# Reshaping a minibinder against an AraC-type DNA-binding protein

The starting design was a 65-residue helical minibinder, and its target was an AraC-type DNA-binding protein from Balneolaceae, possibly just one domain of it.

Target: MSAESLHISESVERLNANLRQVAQVVEWADLMGYQNPKKFSRRFLRHYAVRPCRMLVSVRLQSIYKLLKAGQYSNFEIARRHSLPDEKALNKFVNYHLGCCPSKLEAMNEDRFEEKMEKFGSKIR

Starting binder: EEEARRMLRRVIRRIDRKVARGEVTPAEQRYMYGRAALSALARYGVPLERAQELVREVAREVARE

Computed backbone of the complex, before any changes:
Amino acid sequence: MSAESLHISESVERLNANLRQVAQVVEWADLMGYQNPKKFSRRFLRHYAVRPCRMLVSVRLQSIYKLLKAGQYSNFEIARRHSLPDEKALNKFVNYHLGCCPSKLEAMNEDRFEEKMEKFGSKIR
Amino acid sequence: EEEARRMLRRVIRRIDRKVARGEVTPAEQRYMYGRAALSALARYGVPLERAQELVREVAREVARE
């Protein structure tokens, strides 16, 4: 297609449209057409003032929460929609970053979830 | 957009209460506002500049409460 990299402001929208395939910063950089993942990360940091790894996890957790609350998909399908092989992997991902299981995450109202995400960000800087 | 405002009201109220209780410094407050704008982008797709505007608008509203 265009051989040129996409503008960094489009990066989060592109990530959200490709969560089945993108789980790592190097994959995100490739999606955006950056030959050098370090150049992607520098531009991302300059534009958003946060590291791309932090935004990547945030977007994935926000999407997981949204799908859990919607109740339309099994936990297995939610895992597959986020580049995770199965429900066990989903449990590990959520527990690692938020300290709770998907069932507890599903039970959180928006206020509690937002508070969890606030504390998540302060650790990763 | 309106969902993003509702979220931001909840988040900013929580941040401001922590500042009032001495649990968060004003410098940390500003930093946490910036992260709230990023959450609006990540969760609702609000472009960054607009999300930053929304945070400022909501922060003023909450401060008048």
């Amino acid at each position: 297609m265009s051989a040129e990299s996409l503008h960094i402001s489009e990066s989060v929208e592109r990530l959200n449209a490709n969560l089945r395939q993108v789980a790592q910063v190097v994959e995100w950089a490739d999606l955006m057409g950056y030959q050098n993942p370090k150049k992607f990360s520098r531009r991302f940091l300059r534009h958003y003032a946060v590291r791309p790894c932090r935004m990547l996890v945030s977007v994935r957790l926000q999407s997981i929460y949204k799908l859990l609350k919607a109740g339309q998909y099994s936990n297995f399908e939610i895992a597959r929609r986020h580049s995770l092989p199965d429900e066990k992997a989903l449990n590990k991902f959520v527990n690692y970053h938020l300290g709770c299981c998907p069932s507890k995450l599903e039970a959180m109202n928006e206020d509690r979830f937002e508070e969890k995400m606030e504390k998540f960000g302060s650790k990763i800087r | 957009e309106e969902e993003a405002r509702r979220m931001l009201r909840r988040v900013i109220r929580r941040i401001d209460r922590k500042v009032a209780r001495g649990e968060v410094t004003p410098a940390e407050q500003r930093y946490m506002y910036g992260r709230a704008a990023l959450s609006a982008l990540a969760r609702y797709g609000v472009p960054l500049e607009r999300a930053q505007e929304l945070v400022r608008e909501v922060a003023r509203e909450v401060a008048r409460e």

The structures and binding effects described here were all computed, so they are informed guesses rather than measurements.

The binder's first helix faced the target's acidic E110, D111, E114 and E118. Its second helix laid L38 and L41 against a hydrophobic patch formed by the target's V12, Y48, V50 and M55. Each candidate was made from the template, meaning the best design up to that point. Replacements always refer to the binder, and the residues they touched belong to the target.

## 1. V11->L and L38->Q

V11 rested against E114, and L38 against Y48, V50 and M55. With these replacements, recognition of the target was predicted to deteriorate sharply. No reliable binding pose emerged. Putting a polar amide on a hydrophobic patch may have been costly, though L11 could share the blame.

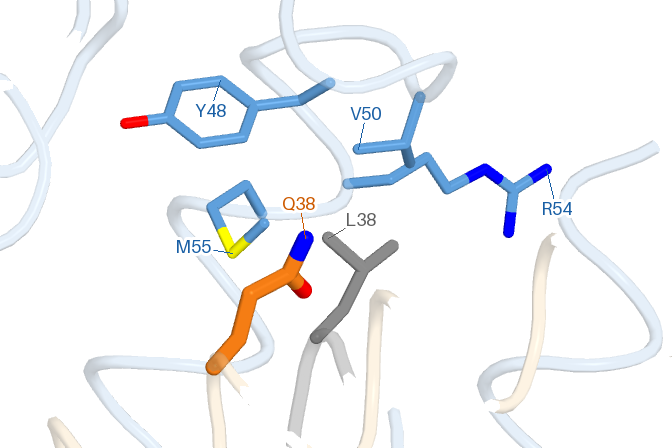
L38->Q beside the target's Y48, V50 and M55, with the old side chain gray, the new one orange and target residues blue. Here and below, any dashes link polar atoms that lie close in one sampled model; the text goes by what most predictions agree on, which may be fewer bonds.

## 2. L38->I and S39->I

L38 lay on the same patch, while S39 grazed Q62. Predicted binding dropped steeply, and the complex could not be placed with confidence. Adjacent branched side chains might have crowded this face of the helix.

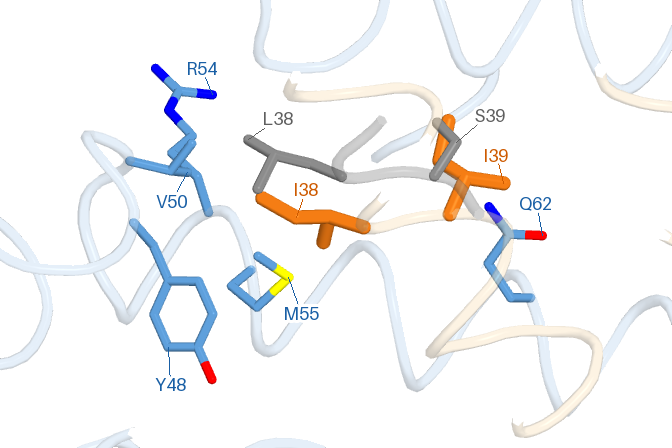
L38->I and S39->I near the target's Y48, V50, M55 and Q62.

## 3. M7->F, V11->Q and A42->V

M7 and V11 leaned on E114, and A42 only brushed its neighbors, including V59 and Q62. Relative to the template, this set seemed to favor complex formation in the prediction, and all three replacements were carried forward.

The binder shifted position. F7 covered E110 and E114, Q11 hydrogen-bonded to D111, and V42 nestled against Q62 and S63 while its backbone hydrogen-bonded to K66. Several salt bridges rearranged too. Fuller packing and a polar partner for D111 plausibly helped, but their shares could not be separated.

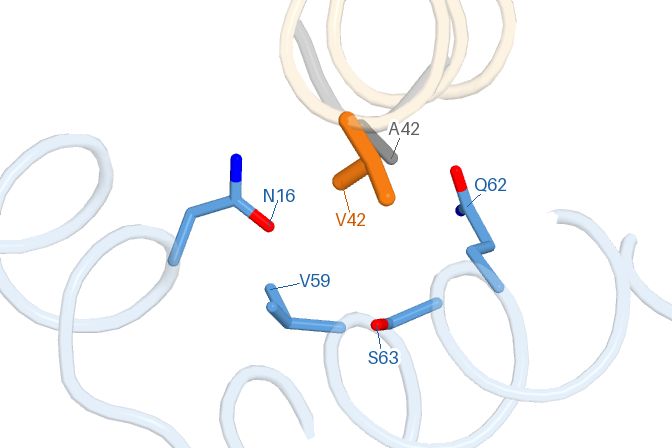
A42->V among the target's N16, V59, Q62 and S63, with the old binder laid onto the new pose.

## 4. F7->W, Q11->M and R35->M

F7 and Q11 held their new contacts, and R35 now formed a salt bridge with E114 while lying along M117 and E118. With these replacements in place, the modelled target was engaged far worse than by the template.

W7 gained a hydrogen bond to E110, but M11 and M35 offered only packing. Methionine can replace neither an amide's hydrogen bond nor an arginine's charge, which probably mattered on this acidic surface.

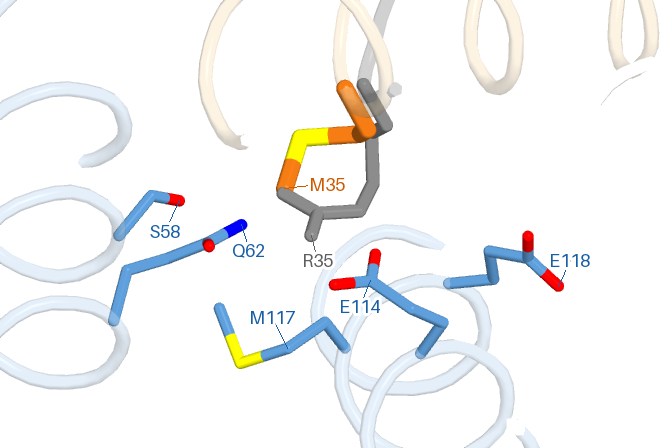
R35->M with the target's E114, M117 and E118.

## 5. S39->I and V42->A

S39 hydrogen-bonded to Q62 and E114, and V42 sat against Q62 and S63. Recognition was expected to deteriorate greatly with this pair, and no dependable pose was found. Isoleucine lacks serine's hydroxyl and alanine fills less space than valine, so both may have loosened the fit around Q62.

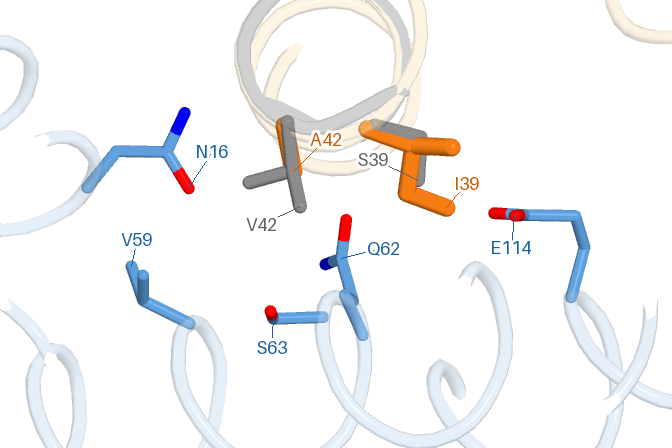
S39->I and V42->A around the target's V59, Q62, S63 and E114.

## 6. R14->D, Y31->M and P47->F

R14 formed salt bridges with E115 and E118, Y31 lay on G121, and the loop residue P47 skimmed E13. Computed binding fell heavily, leaving the pose uncertain. Aspartate beside the target's carboxylates suggested repulsion, although the other replacements may have contributed.

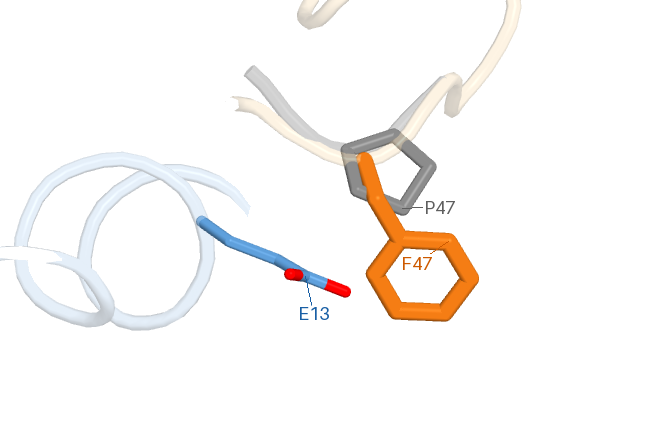
P47->F near the target's E13.

## 7. R35->S and P47->L

R35 paired with E114, while P47 hardly reached E13. In the model, this combination strongly disfavored complex formation.

S35 made only glancing contacts, L47 found no lasting partner, and the binder's L38 lost its packing on V59 and Q62. Serine was presumably too short, as well as uncharged, to do arginine's job.

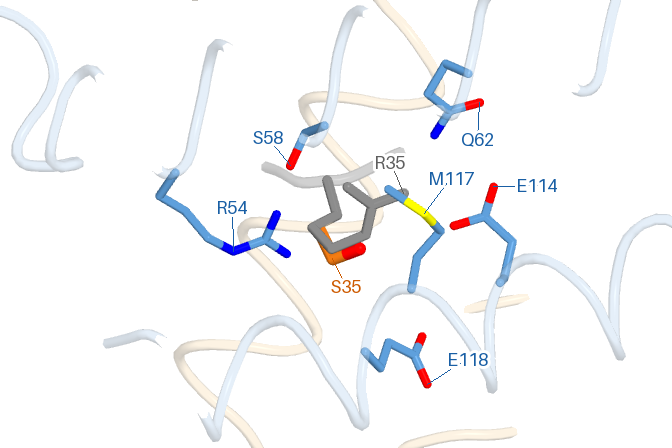
R35->S facing the target's E114, M117 and E118.

## 8. F7->M, R35->Y and V42->A

F7 covered E110 and E114, R35 paired with E114, and V42 fitted against Q62 and S63. This candidate was predicted to engage the target much less well than the template.

Y35 reached M55, F120 and G121 and hydrogen-bonded to S58 and Q62. However, M7 kept only E114, A42 scarcely touched the target, and the binder's Q11 lost its bond to D111. An attractive set of new contacts apparently did not offset the losses.

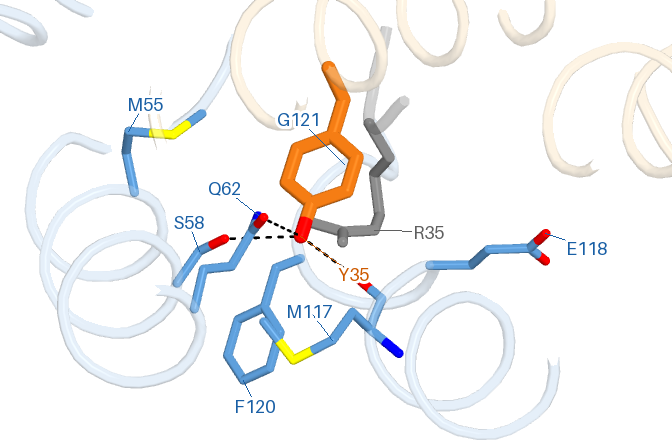
R35->Y among the target's M55, S58, Q62, F120 and G121.

## 9. R14->A, Y31->L and R35->E

R14 paired with E115 and E118, Y31 touched G121, and R35 paired with E114. Predicted recognition deteriorated severely, with no trustworthy pose. Removing both positive charges and adding a negative one likely made a poor match for this acidic helix.

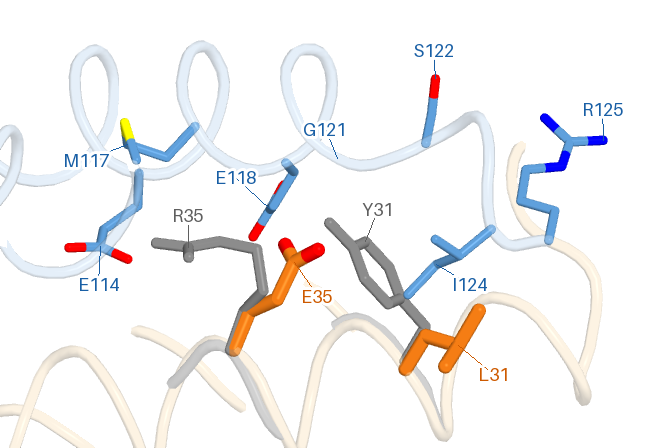
R35->E and Y31->L near the target's E114, E118, G121 and R125.

## 10. T25->S and V42->A

T25 lay in a loop with no stable target contact, whereas V42 met Q62, S63 and K66. Given this pair, modelled binding dropped a long way.

S25 stayed out of contact. A42 gave up valine's packing and made a backbone hydrogen bond to N16, while the binder's R35 lost its salt bridge. This was the clearest evidence that valine's bulk mattered, though an indirect effect of S25 remained possible.

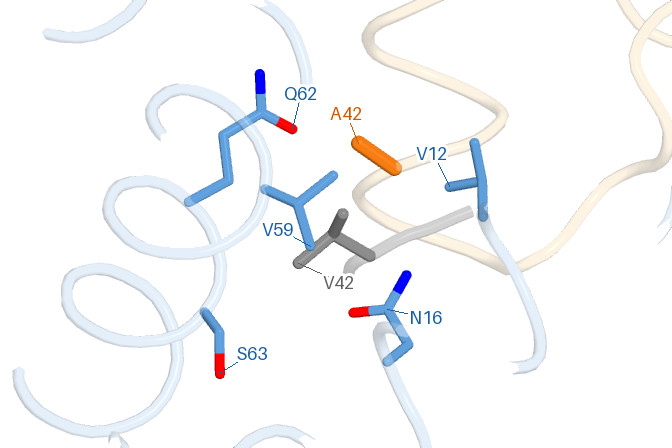
V42->A beside the target's N16, V59, Q62 and S63.

## 11. K18->H and R35->S

K18 formed a salt bridge with E115, and R35 one with E114. Relative to the template, these replacements were predicted to disfavor the complex.

H18 made no persistent contact, and S35 only skirted the surface. Shorter, largely uncharged side chains probably could not hold the glutamates.

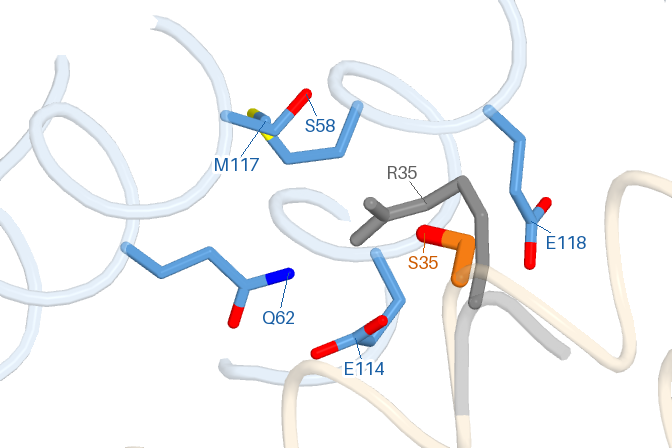
R35->S near the target's Q62, E114, M117 and E118.

## 12. F7->H, R35->Y and P47->Y

F7 rested on E110 and E114, R35 paired with E114, and P47 grazed E13. With these changes, the computed complex was less favorable than the template's.

Y47 settled on E13, but H7 kept only E114 and Y35 only M117. The binder's S39 also lost its hydrogen bonds. The added packing seemingly did not repay those polar losses.

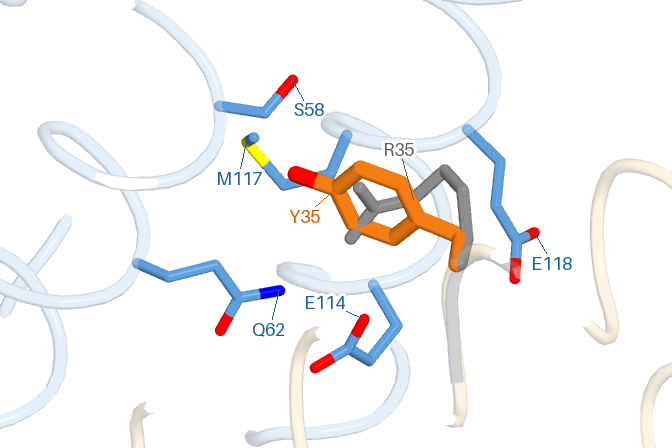
R35->Y with the target's Q62, E114, M117 and E118.

## 13. R10->M, I15->L and E49->D

R10 formed salt bridges with E110 and D111, while I15 brushed E118 and E49 brushed S9. Recognition was forecast to deteriorate greatly.

L15 and D49 stayed as marginal as their predecessors, but M10 merely grazed D111, and the binder's K18 lost its bridge to E115. The missing charge at position 10 was the likeliest cause.

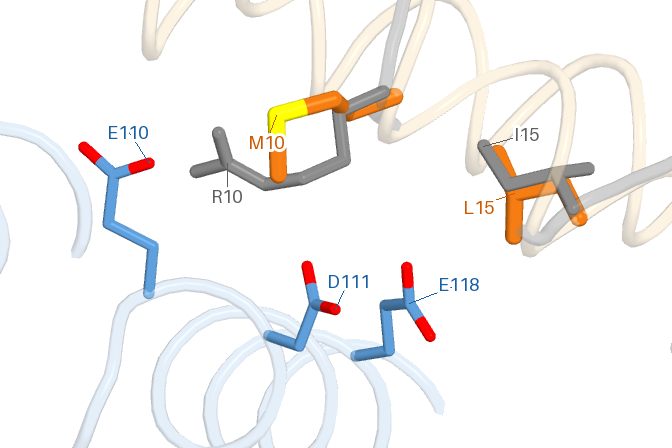
R10->M and I15->L beside the target's E110, D111 and E118.

## 14. L38->I and E49->R

L38 lay against M55, V59 and Q62, and E49 just reached S9. Predicted binding rose, and both replacements entered the template.

I38 packed against V12 and M55, and R49 lightly touched E13. The binder's R43 gained contact with K66, and its L48 with E13. Isoleucine may have suited the shifted pose, and arginine may have complemented E13's charge. Since L38->I also appeared in candidate 2, that setback probably reflected S39->I or the earlier pose.

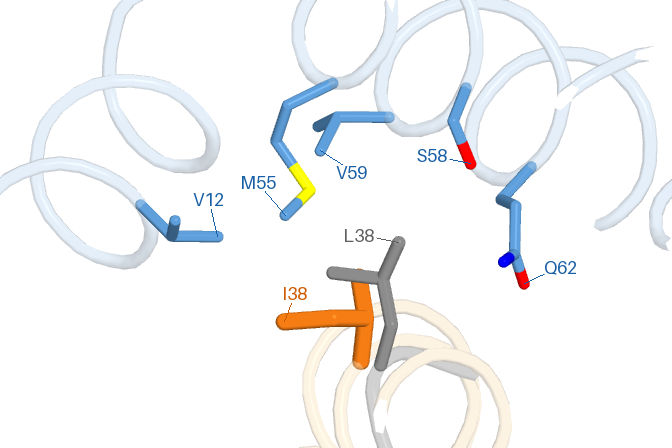
L38->I among the target's V12, M55, V59 and Q62.

## 15. F7->Y, Q11->I and L41->E

F7 covered E110 and E114, Q11 hydrogen-bonded to D111, and L41 lay on V12 and E13. The prediction strongly disfavored complex formation with this set, and yielded no convincing pose. Glutamate at position 41 would bring charge against V12 and repel E13, while isoleucine could not bond to D111. Either might explain the result.

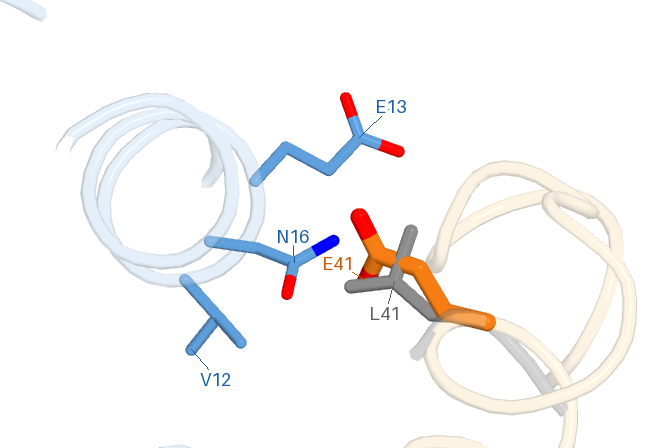
L41->E near the target's V12, E13 and N16.

## 16. K18->E, E28->F and R43->H

K18 grazed E115, and E28 had no regular partner. R43 hydrogen-bonded to Q62, lay along Y65, K66 and F113, and formed salt bridges with E110 and E114. With these replacements, the target was expected to be engaged far worse.

F28 reached S122, but E18 sat near the like-charged E118, and H43 retained only packing on Q62, Y65 and K66. Lost attraction and new repulsion probably acted together.

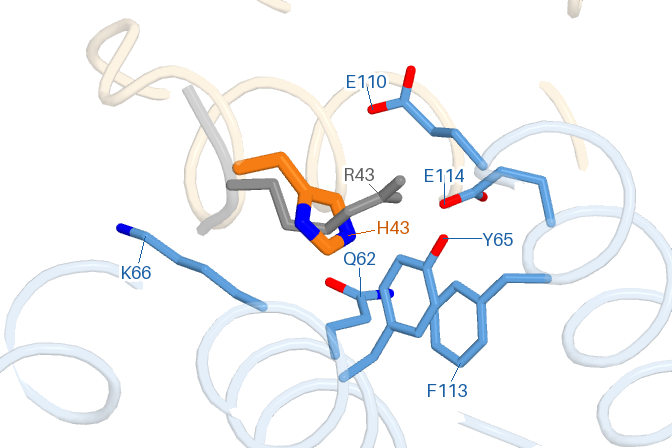
R43->H among the target's Q62, Y65, K66, E110, F113 and E114.

## 17. R14->L and A36->L

R14 paired with E115 and E118, while A36 made no consistent contact. Recognition was predicted to improve, and both replacements were kept.

L14 only brushed D111, and L36 only brushed E114, so their own contacts did not explain the gain. Elsewhere on the binder, K18 took over the bridge to E118 and R35 hydrogen-bonded to the backbone of E114 and M117, although R10 lost its bridge to E110. R14 was thus dispensable here, a caution against blaming its removal for candidates 6 and 9.

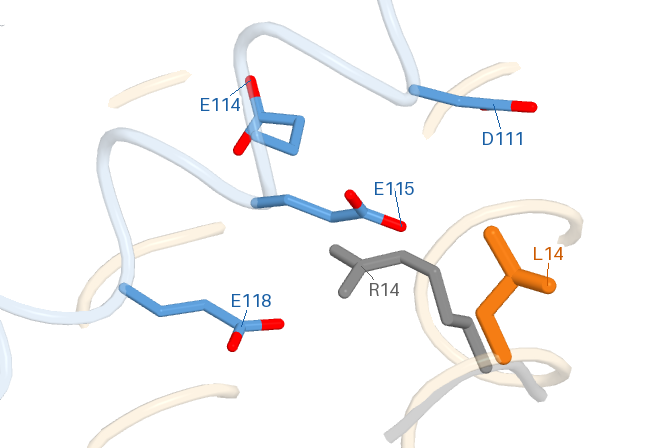
R14->L beside the target's D111, E114, E115 and E118.

## What the target favored

The best design combined M7->F, V11->Q, R14->L, A36->L, L38->I, A42->V and E49->R. Its predicted binding was far better than the starting design's, and its interface was modelled with confidence.

Final binder: EEEARRFLRRQIRLIDRKVARGEVTPAEQRYMYGRLAISALVRYGVPLRRAQELVREVAREVARE

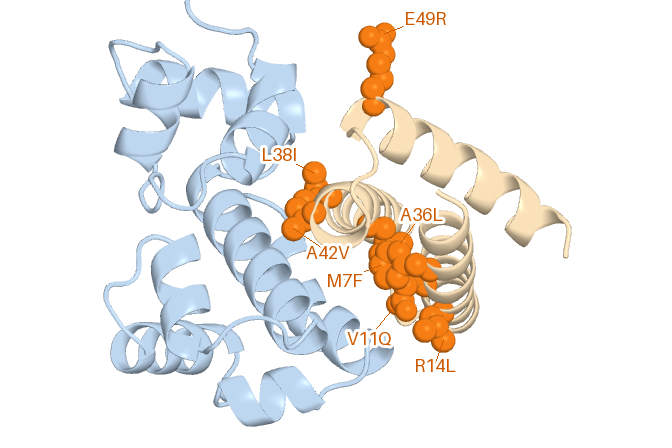
The final complex, with the target pale blue, the binder pale orange and side chains that differ from the start as orange spheres.

Although replacements always came in groups, the predictions favored long, positive side chains facing the target's acidic helix: the binder's R10 at D111, K18 at E118, R35 at E114, and R43 at E110 and E114. Beside them, they favored phenylalanine at position 7 for packing and glutamine at 11 for bonding to D111.

Along the binder's second helix, they favored aliphatic I38 against the target's V12 and M55, L41 against V12 and E13, and V42 against V59, Q62 and S63, with a small, polar S39 bonding to Q62.

The predictions argued against acidic residues at binder positions 14, 18, 35 and 41, glutamine at 38, isoleucine at 39, alanine at 42, and giving up the arginines at 10, 35 or 43.